# Refining a minibinder against a flatworm fibrinogen-domain protein

The target is a fibrinogen C-terminal domain-containing protein from Macrostomum lignano.

Target sequence: MHQLTTGQPGSRTLRIELTLWNATVFWAELRSFRVGPEADKYRIDWTGYSGNLDDSMYIHRSKPFSTRDVNNCACGDGANCATRYIGAWWFGCCHNAHLNGQYFNYSADTFRSLDASGIVWYNPFGFSYSMMEAEMLLLPPV

Starting binder sequence: QEARFVYADYDPEDRVKIVQELAPNSTLRLKTRRLDARSVRRTLTVEEDGETRTATVVVEPEDDQ

Folding the sequences together gives this model.
């Protein structure tokens, strides 16, 4: 996942909307969201956080992007989080949020994301709850 | 002020990167939702000046291995 932002004016907000299986929608916004160049492994950063979600993106700040073929994870044992949790993402070792994860069927009442490989927002929903919908919007500059 | 957005496909056998340069008035939307009991729709949408360009991939969960 590659994104270049050219700075100011025009810093963009990343809005995240998560829809739970009971249809409740939660949201978060990362202000002045930016993605670094390929030479910096597409690290993400932002200046502010708001939303009605606890901040599960905090550990992903300044983390590089990893894919099945490109392991930039910070695990001491060389583990590739993108292979382990099935989806490219800005992993540390490994994640508290994973919005590009595996899609599991149905409802919050079972182990839908047994190995945290689902569409996950750890705080407050835990690793086993996989979202019904996830949306990431890179909004126009204000 | 242009931004590029690359989406890596969920499919473990194919890696697809989408490079998207964004005009200042555009919105990039990346949405994952259920299409039916066995498949998932992943949609990349760019909205710009009343026009919409969409790239959509339907992903079916594979059996374990």
């Amino acid at each position: 996942m590659h994104q270049l932002t050219t700075g100011q004016p025009g810093s963009r907000t990343l809005r995240i909307e998560l829809t739970l299986w009971n249809a409740t929608v939660f949201w978060a916004e990362l202000r002045s969201f930016r993605v670094g160049p390929e030479a910096d492994k597409y690290r993400i950063d932002w200046t502010g956080y708001s939303g009605n979600l606890d901040d599960s993106m905090y550990i992903h700040r300044s983390k590089p992007f990893s894919t099945r073929d490109v392991n930039n994870c910070a695990c001491g044992d060389g583990a590739n989080c993108a292979t382990r949790y099935i989806g490219a993402w800005w992993f540390g070792c490994c994640h508290n949020a994973h919005l590009n994860g595996q899609y599991f069927n149905y409802s919050a009442d079972t182990f839908r994301s047994l190995d945290a490989s689902g569409i996950v927002w750890y705080n407050p929903f835990g690793f086993s709850y996989s979202m019904m919908e996830a949306e990431m919007l890179l909004l126009p500059p204000v | 002020q242009e931004a590029r957005f690359v989406y890596a496909d969920y499919d473990p056998e194919d890696r697809v990167k989408i490079v998207q340069e964004l005009a200042p008035n555009s919105t990039l939307r990346l949405k994952t939702r259920r299409l039916d009991a066995r498949s998932v729709r992943r949609t990349l949408t760019v909205e710009e000046d009343g026009e919409t360009r969409t790239a959509t991939v339907v992903v079916e969960p594979e059996d374990d291995q």

All structures and binding changes described here came from computational prediction, not measurement.

## Variant 1: L28R

L28R put a charged side chain in the binder's third strand. The starting design had no reliably modelled position on the target, so L28 had no known partners. Predicted engagement of the target waned. The variant was no easier to place, leaving the cause unclear, and the starting design remained the running best.

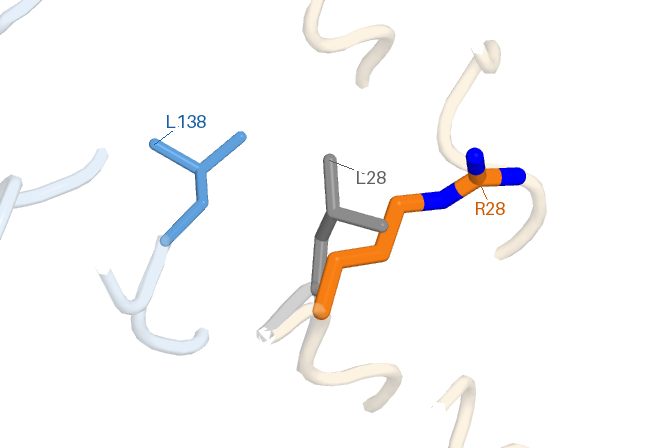
L28R near target L138, with the old side chain gray, the new one orange and target residues blue. These views use one predicted model apiece and draw its polar contacts as dashes; the text follows the consensus of the predictions, so the two can differ.

## Variant 2: L22M, A23S, T27S

These swaps altered the binder's second strand, the following loop and the third strand, where contacts were still undefined. The mutant was expected to bind less avidly than the running best. Its placement also stayed uncertain, and no single swap could be blamed.

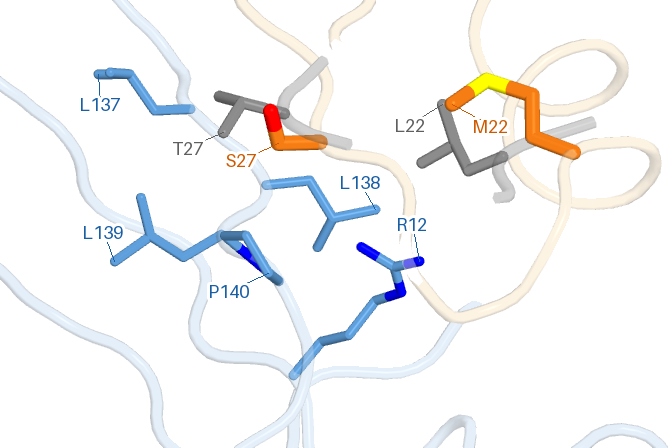
T27S and L22M with target R12 and L137 to P140.

## Variant 3: R34Q

R34Q replaced a third-strand arginine, whose partners were unknown, with a shorter, neutral residue. It made predicted binding stronger and was kept.

A credible complex now emerged. Q34 rested against target W21 and M132, and its backbone hydrogen-bonded to that of M132. Glutamine probably suited these greasy neighbours better than a charged arginine.

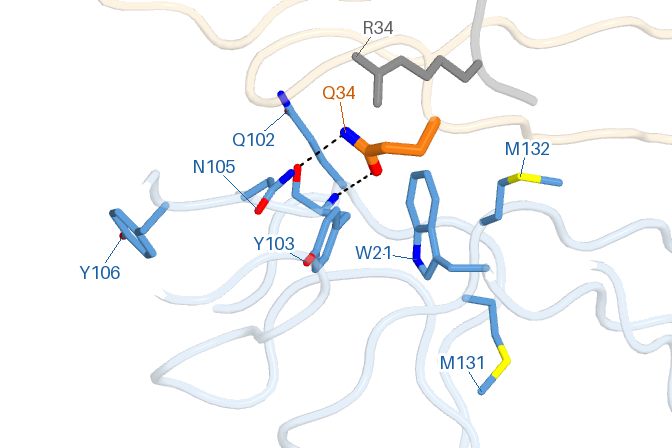
R34Q among target residues including W21, Y103 and M132.

## Variant 4: P12L

Binder P12, in a loop, only grazed target R68. With P12L, modelled binding went down against the running best, and the complex became uncertain. Proline's rigidity may have helped, or leucine may have been too bulky; the contacts did not decide the matter.

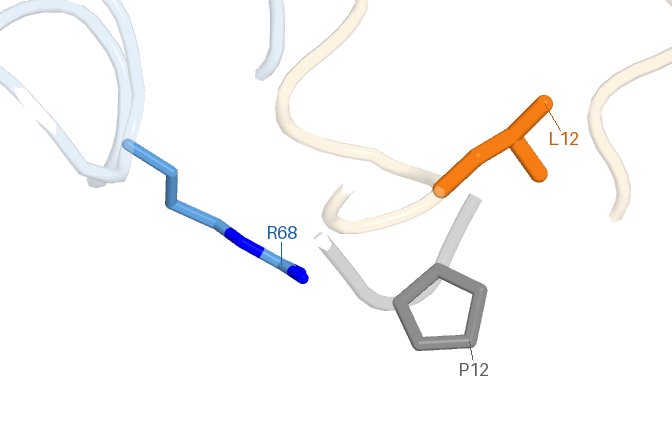
P12L near target R68, with the variant laid onto the earlier design's pose.

## Variant 5: R33L

Binder R33, in the third strand, lay against target M132 and formed a salt bridge with E133. Predicted engagement by the R33L variant waned sharply, and no trustworthy binding mode remained. Leucine could not pair with a glutamate, so the missing positive charge was the likely cause.

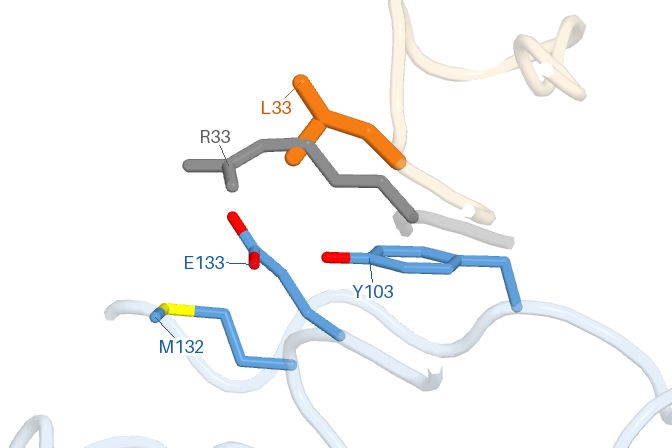
R33L with target Y103, M132 and E133.

## Variant 6: S26A

S26A removed a hydroxyl from a binder loop residue whose backbone hydrogen-bonded to target R12. The mutant was expected to bind about as well as the running best and was not adopted.

A26 kept the bond, which needed no side chain. Elsewhere, binder A3 and A23 lost touch with R12, while binder R42 gained contacts with target N100 and G101.

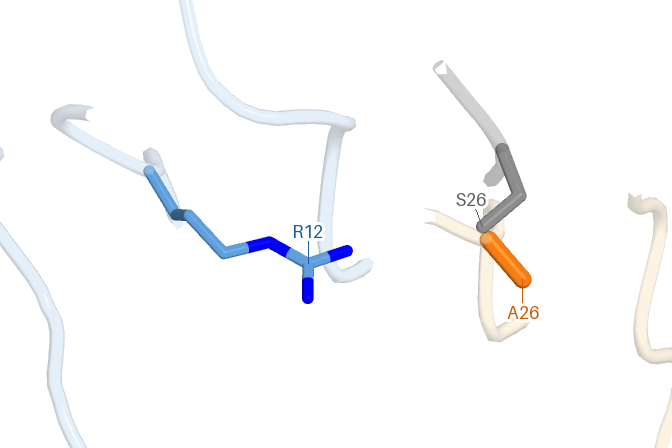
S26A beside target R12.

## Variant 7: E2D, I18M, R29F

Binder E2, near the N-terminus, and I18, in the second strand, had no lasting target contacts. Third-strand R29 lay along target L137 and formed a salt bridge with E135. Together, the swaps made predicted binding much weaker.

The binder could no longer be placed reliably. Losing the charge at position 29 was a plausible cause, though that swap was not isolated.

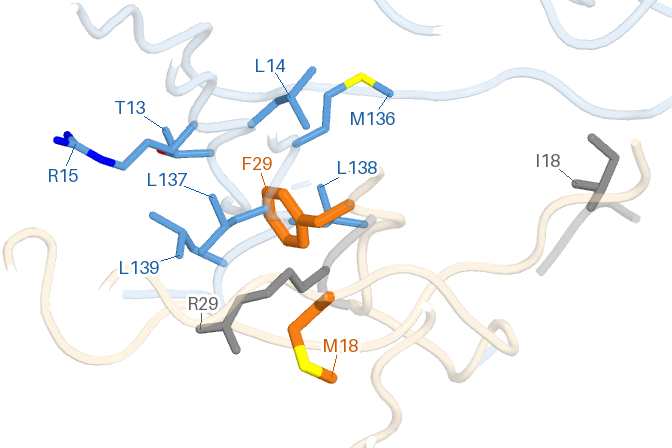
R29F and I18M near target T13 to R15 and M136 to L139, with the variant laid onto the earlier design's pose.

## Variant 8: V40G

Binder V40, in the fourth strand, leaned on target Q102. With V40G, computed binding fell steeply against the running best, leaving the complex ill defined. Glycine offered no side chain for that contact and, being flexible, may also have loosened the strand.

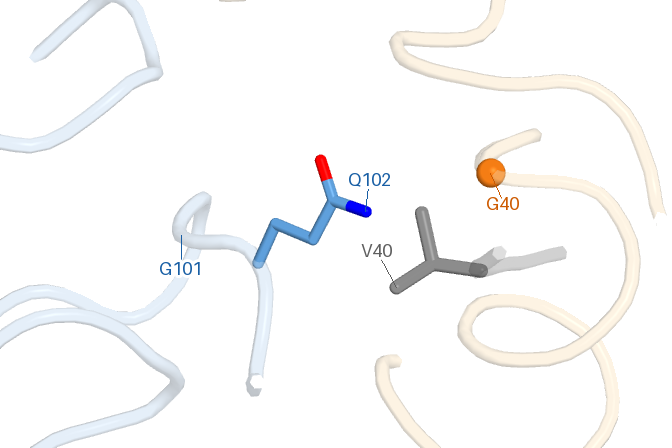
V40G near target G101 and Q102, with the variant laid onto the earlier design's pose.

## Variant 9: Q1E, L28I, T32I

Binder Q1 had no regular partner, while third-strand L28 and T32 made backbone hydrogen bonds with the backbones of target L138 and A134. Predicted engagement by this variant waned greatly.

No dependable arrangement was found. Isoleucine could make the same backbone bonds, so side-chain fit may have been the problem, but the swaps' effects could not be separated.

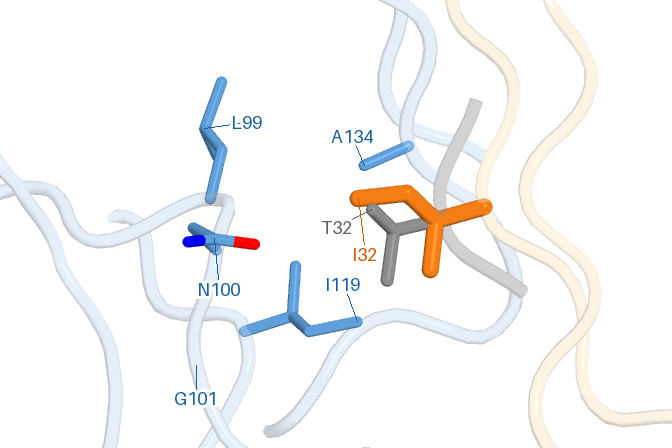
T32I with target L99 to G101, I119 and A134.

## Variant 10: E13D

E13D shortened an acidic binder loop residue that made no persistent target contact. The mutant was expected to bind far more avidly and became the running best.

D13 had no regular partner either. However, binder R4 gained hydrogen bonds to the backbone of target V35 and G36, while binder R42 lost its bond to the backbone of target N100. The benefit seemed indirect, perhaps arising from a change in loop shape.

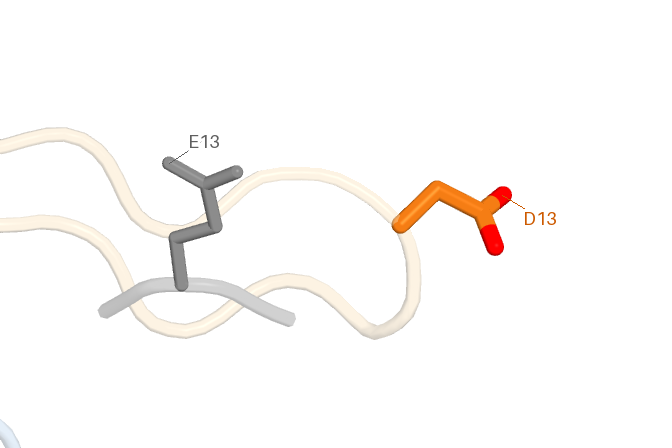
E13D, with the old binder laid onto the new pose and no target residue close enough to draw.

## Variant 11: D14S

Binder D14, in the same loop, had no consistent contact with the target. D14S made predicted binding weaker.

S14 merely brushed target D69. Binder R42 gained contacts with target N100 and Q102, but binder R4 let go of target G36 and P37. The aspartate may have helped position the binder from a distance.

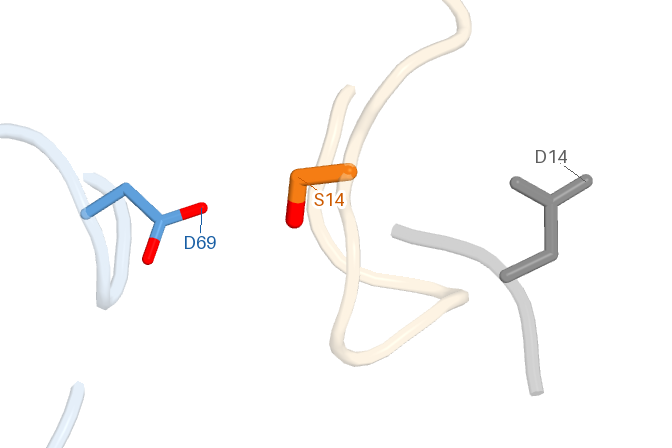
D14S near target D69, with the old binder laid onto the new pose.

## Variant 12: S26A

S26A was tried again, now with E13D present and the backbone of binder S26 still bonded to target R12. Modelled binding dropped far below that of the running best.

The local bond survived, but the binder moved and its R4 lost hydrogen bonds to target V35 and G36. The earlier design had lacked those bonds, which might explain why the same swap had been tolerated there.

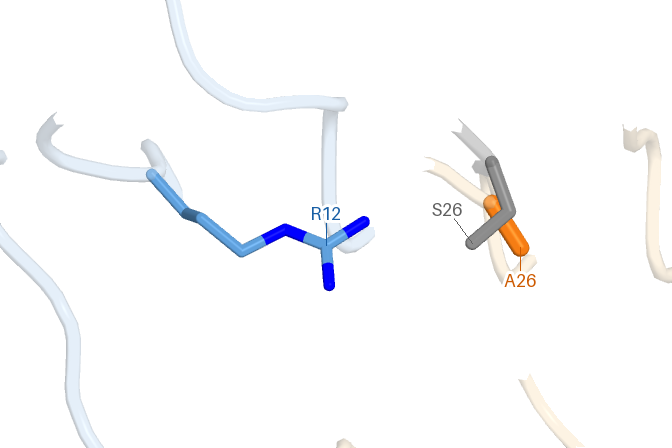
S26A with target R12.

## Variant 13: A23N

Binder A23, another loop residue, also hydrogen-bonded to target R12 through its backbone. Predicted engagement by the A23N variant waned markedly.

N23 retained that bond, and binder K31 gained a salt bridge with target E133. Yet binder R4 again lost its bonds to target V35 and G36, a likely cost that nothing at position 23 directly explained.

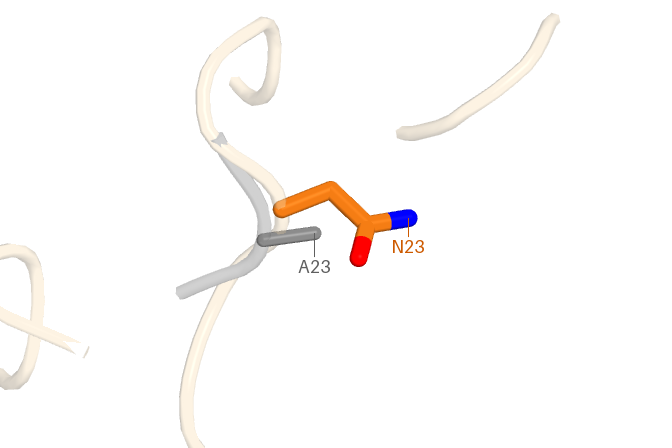
A23N, with no target residue close enough to draw.

## Variant 14: Y10V

Binder Y10 reached from its loop to lie against target T67 and R68, hydrogen-bonding to the R68 backbone. The Y10V mutant was expected to bind less avidly than the running best.

V10 made no lasting contact, and binder R4 lost hold of target V35. Valine presumably lacked the reach, as well as the hydroxyl, to stand in for tyrosine.

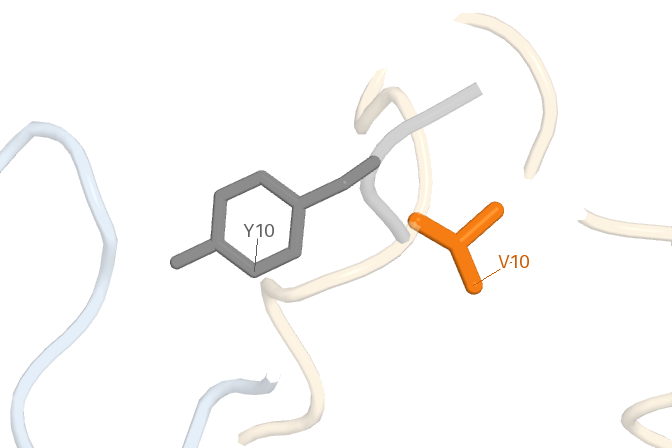
Y10V, with the old binder laid onto the new pose and no target residue close enough to draw.

## Variant 15: R4Q, L22I, P24F

Binder R4, in the first strand, bonded to the backbone of target V35 and G36 and lay against P37 and Y42. Binder L22 touched target L138, and the backbone of binder P24 bonded to target R12. The swaps made predicted binding much weaker.

The binder repositioned, and its Q4 and I22 lost their partners. F24 kept the R12 bond and met target Q8 and P9, which apparently did not compensate. No swap's share was isolated.

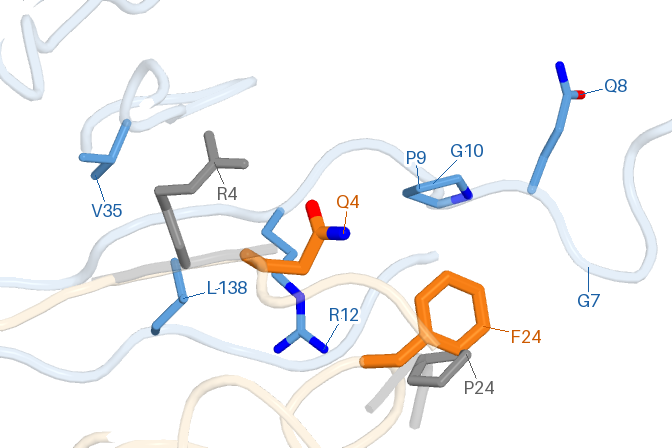
R4Q and P24F with target G7 to G10, R12, V35 and L138.

## Variant 16: R29K

R29K preserved the positive charge of the binder residue that touched target L137 and paired with E135. Computed binding went down against the running best.

K29 still met L137 but lost the salt bridge, and binder V6, V19 and L22 each lost a hydrophobic contact. Charge alone seemed insufficient: arginine's longer reach and broad tip probably mattered.

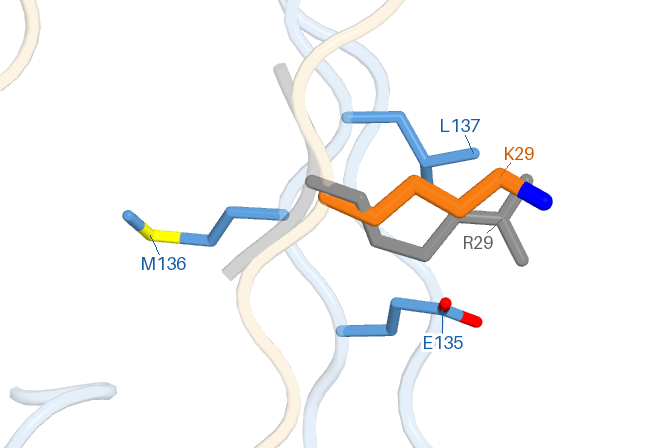
R29K with target E135, M136 and L137.

## Variant 17: P12A, D36T, R42H

Binder P12, in a loop, and D36, in the third strand, now had no regular partners, while fourth-strand R42 hydrogen-bonded to target N100. Predicted engagement intensified, and all three swaps were kept.

A12 remained free of contacts, T36 skimmed target F104, and H42 lightly touched N100 and Q102. Binder Y10 moved from target R68 to hydrogen-bond with N100, and binder D13 formed a salt bridge with R68. The smaller histidine may have made room for Y10, but no swap could be credited alone.

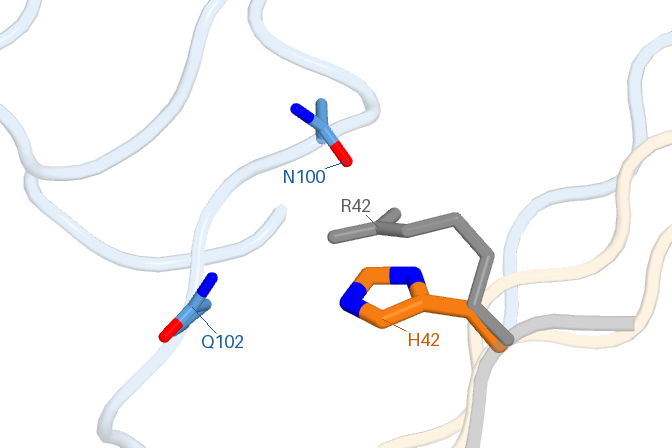
R42H with target N100 and Q102.

## Variant 18: R4T

R4T by itself replaced the binder arginine that spanned target V35 to P37 and Y42. The mutant was expected to bind less avidly than the running best.

T4 only grazed target V35 and L138. The binder shifted, and its D13 and D14 lost their bonds to target R68. Like glutamine, threonine probably lacked the length and charged tip needed to hold the target's backbone carbonyls.

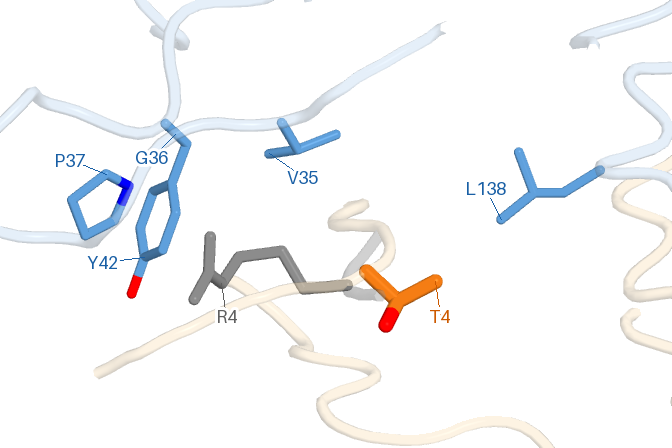
R4T with target V35 to P37, Y42 and L138.

## What the target wants from a binder

Variant 17 was the best design overall, carrying P12A, E13D, R34Q, D36T and R42H. It had a confidently modelled interface and was predicted to bind far better than the start.

Final binder sequence: QEARFVYADYDADDRVKIVQELAPNSTLRLKTRQLTARSVRHTLTVEEDGETRTATVVVEPEDDQ

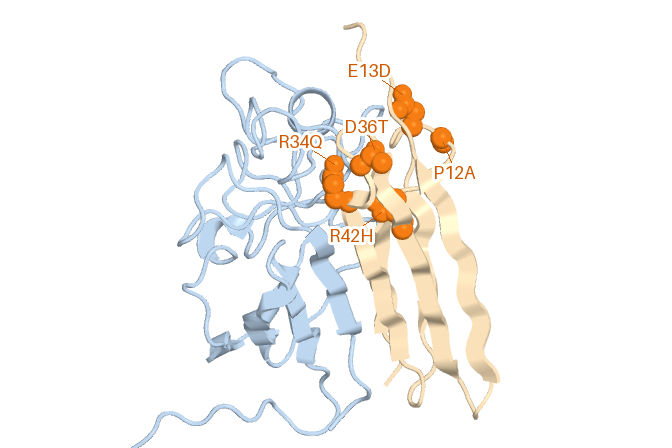
The final complex, with the target pale blue, the binder pale orange and side chains that differ from the start shown as orange spheres.

The predictions favored a binder strand pairing with target M132 to L138 through the backbones of binder positions 28, 30, 32 and 34. Along it, they preferred arginines at 29 and 33, facing target E135 and E133, and neutral glutamine at 34, beside target W21.

They also favored a long arginine at binder position 4 for the target's V35 to P37 loop, valine over glycine at 40 against target Q102, and tyrosine over valine at 10, which ended up bonded to target N100. Aspartates were preferred at 13 and 14, which finally met target R68. Hydrophobic binder F5 and V6, never varied, covered a patch including target F33, F65 and W90.

The predictions argued against replacing binder R4, R29 or R33, even with lysine at 29. They also discouraged altering binder A23 or S26 near target R12, where keeping a backbone bond did not guarantee that the rest of the interface would hold.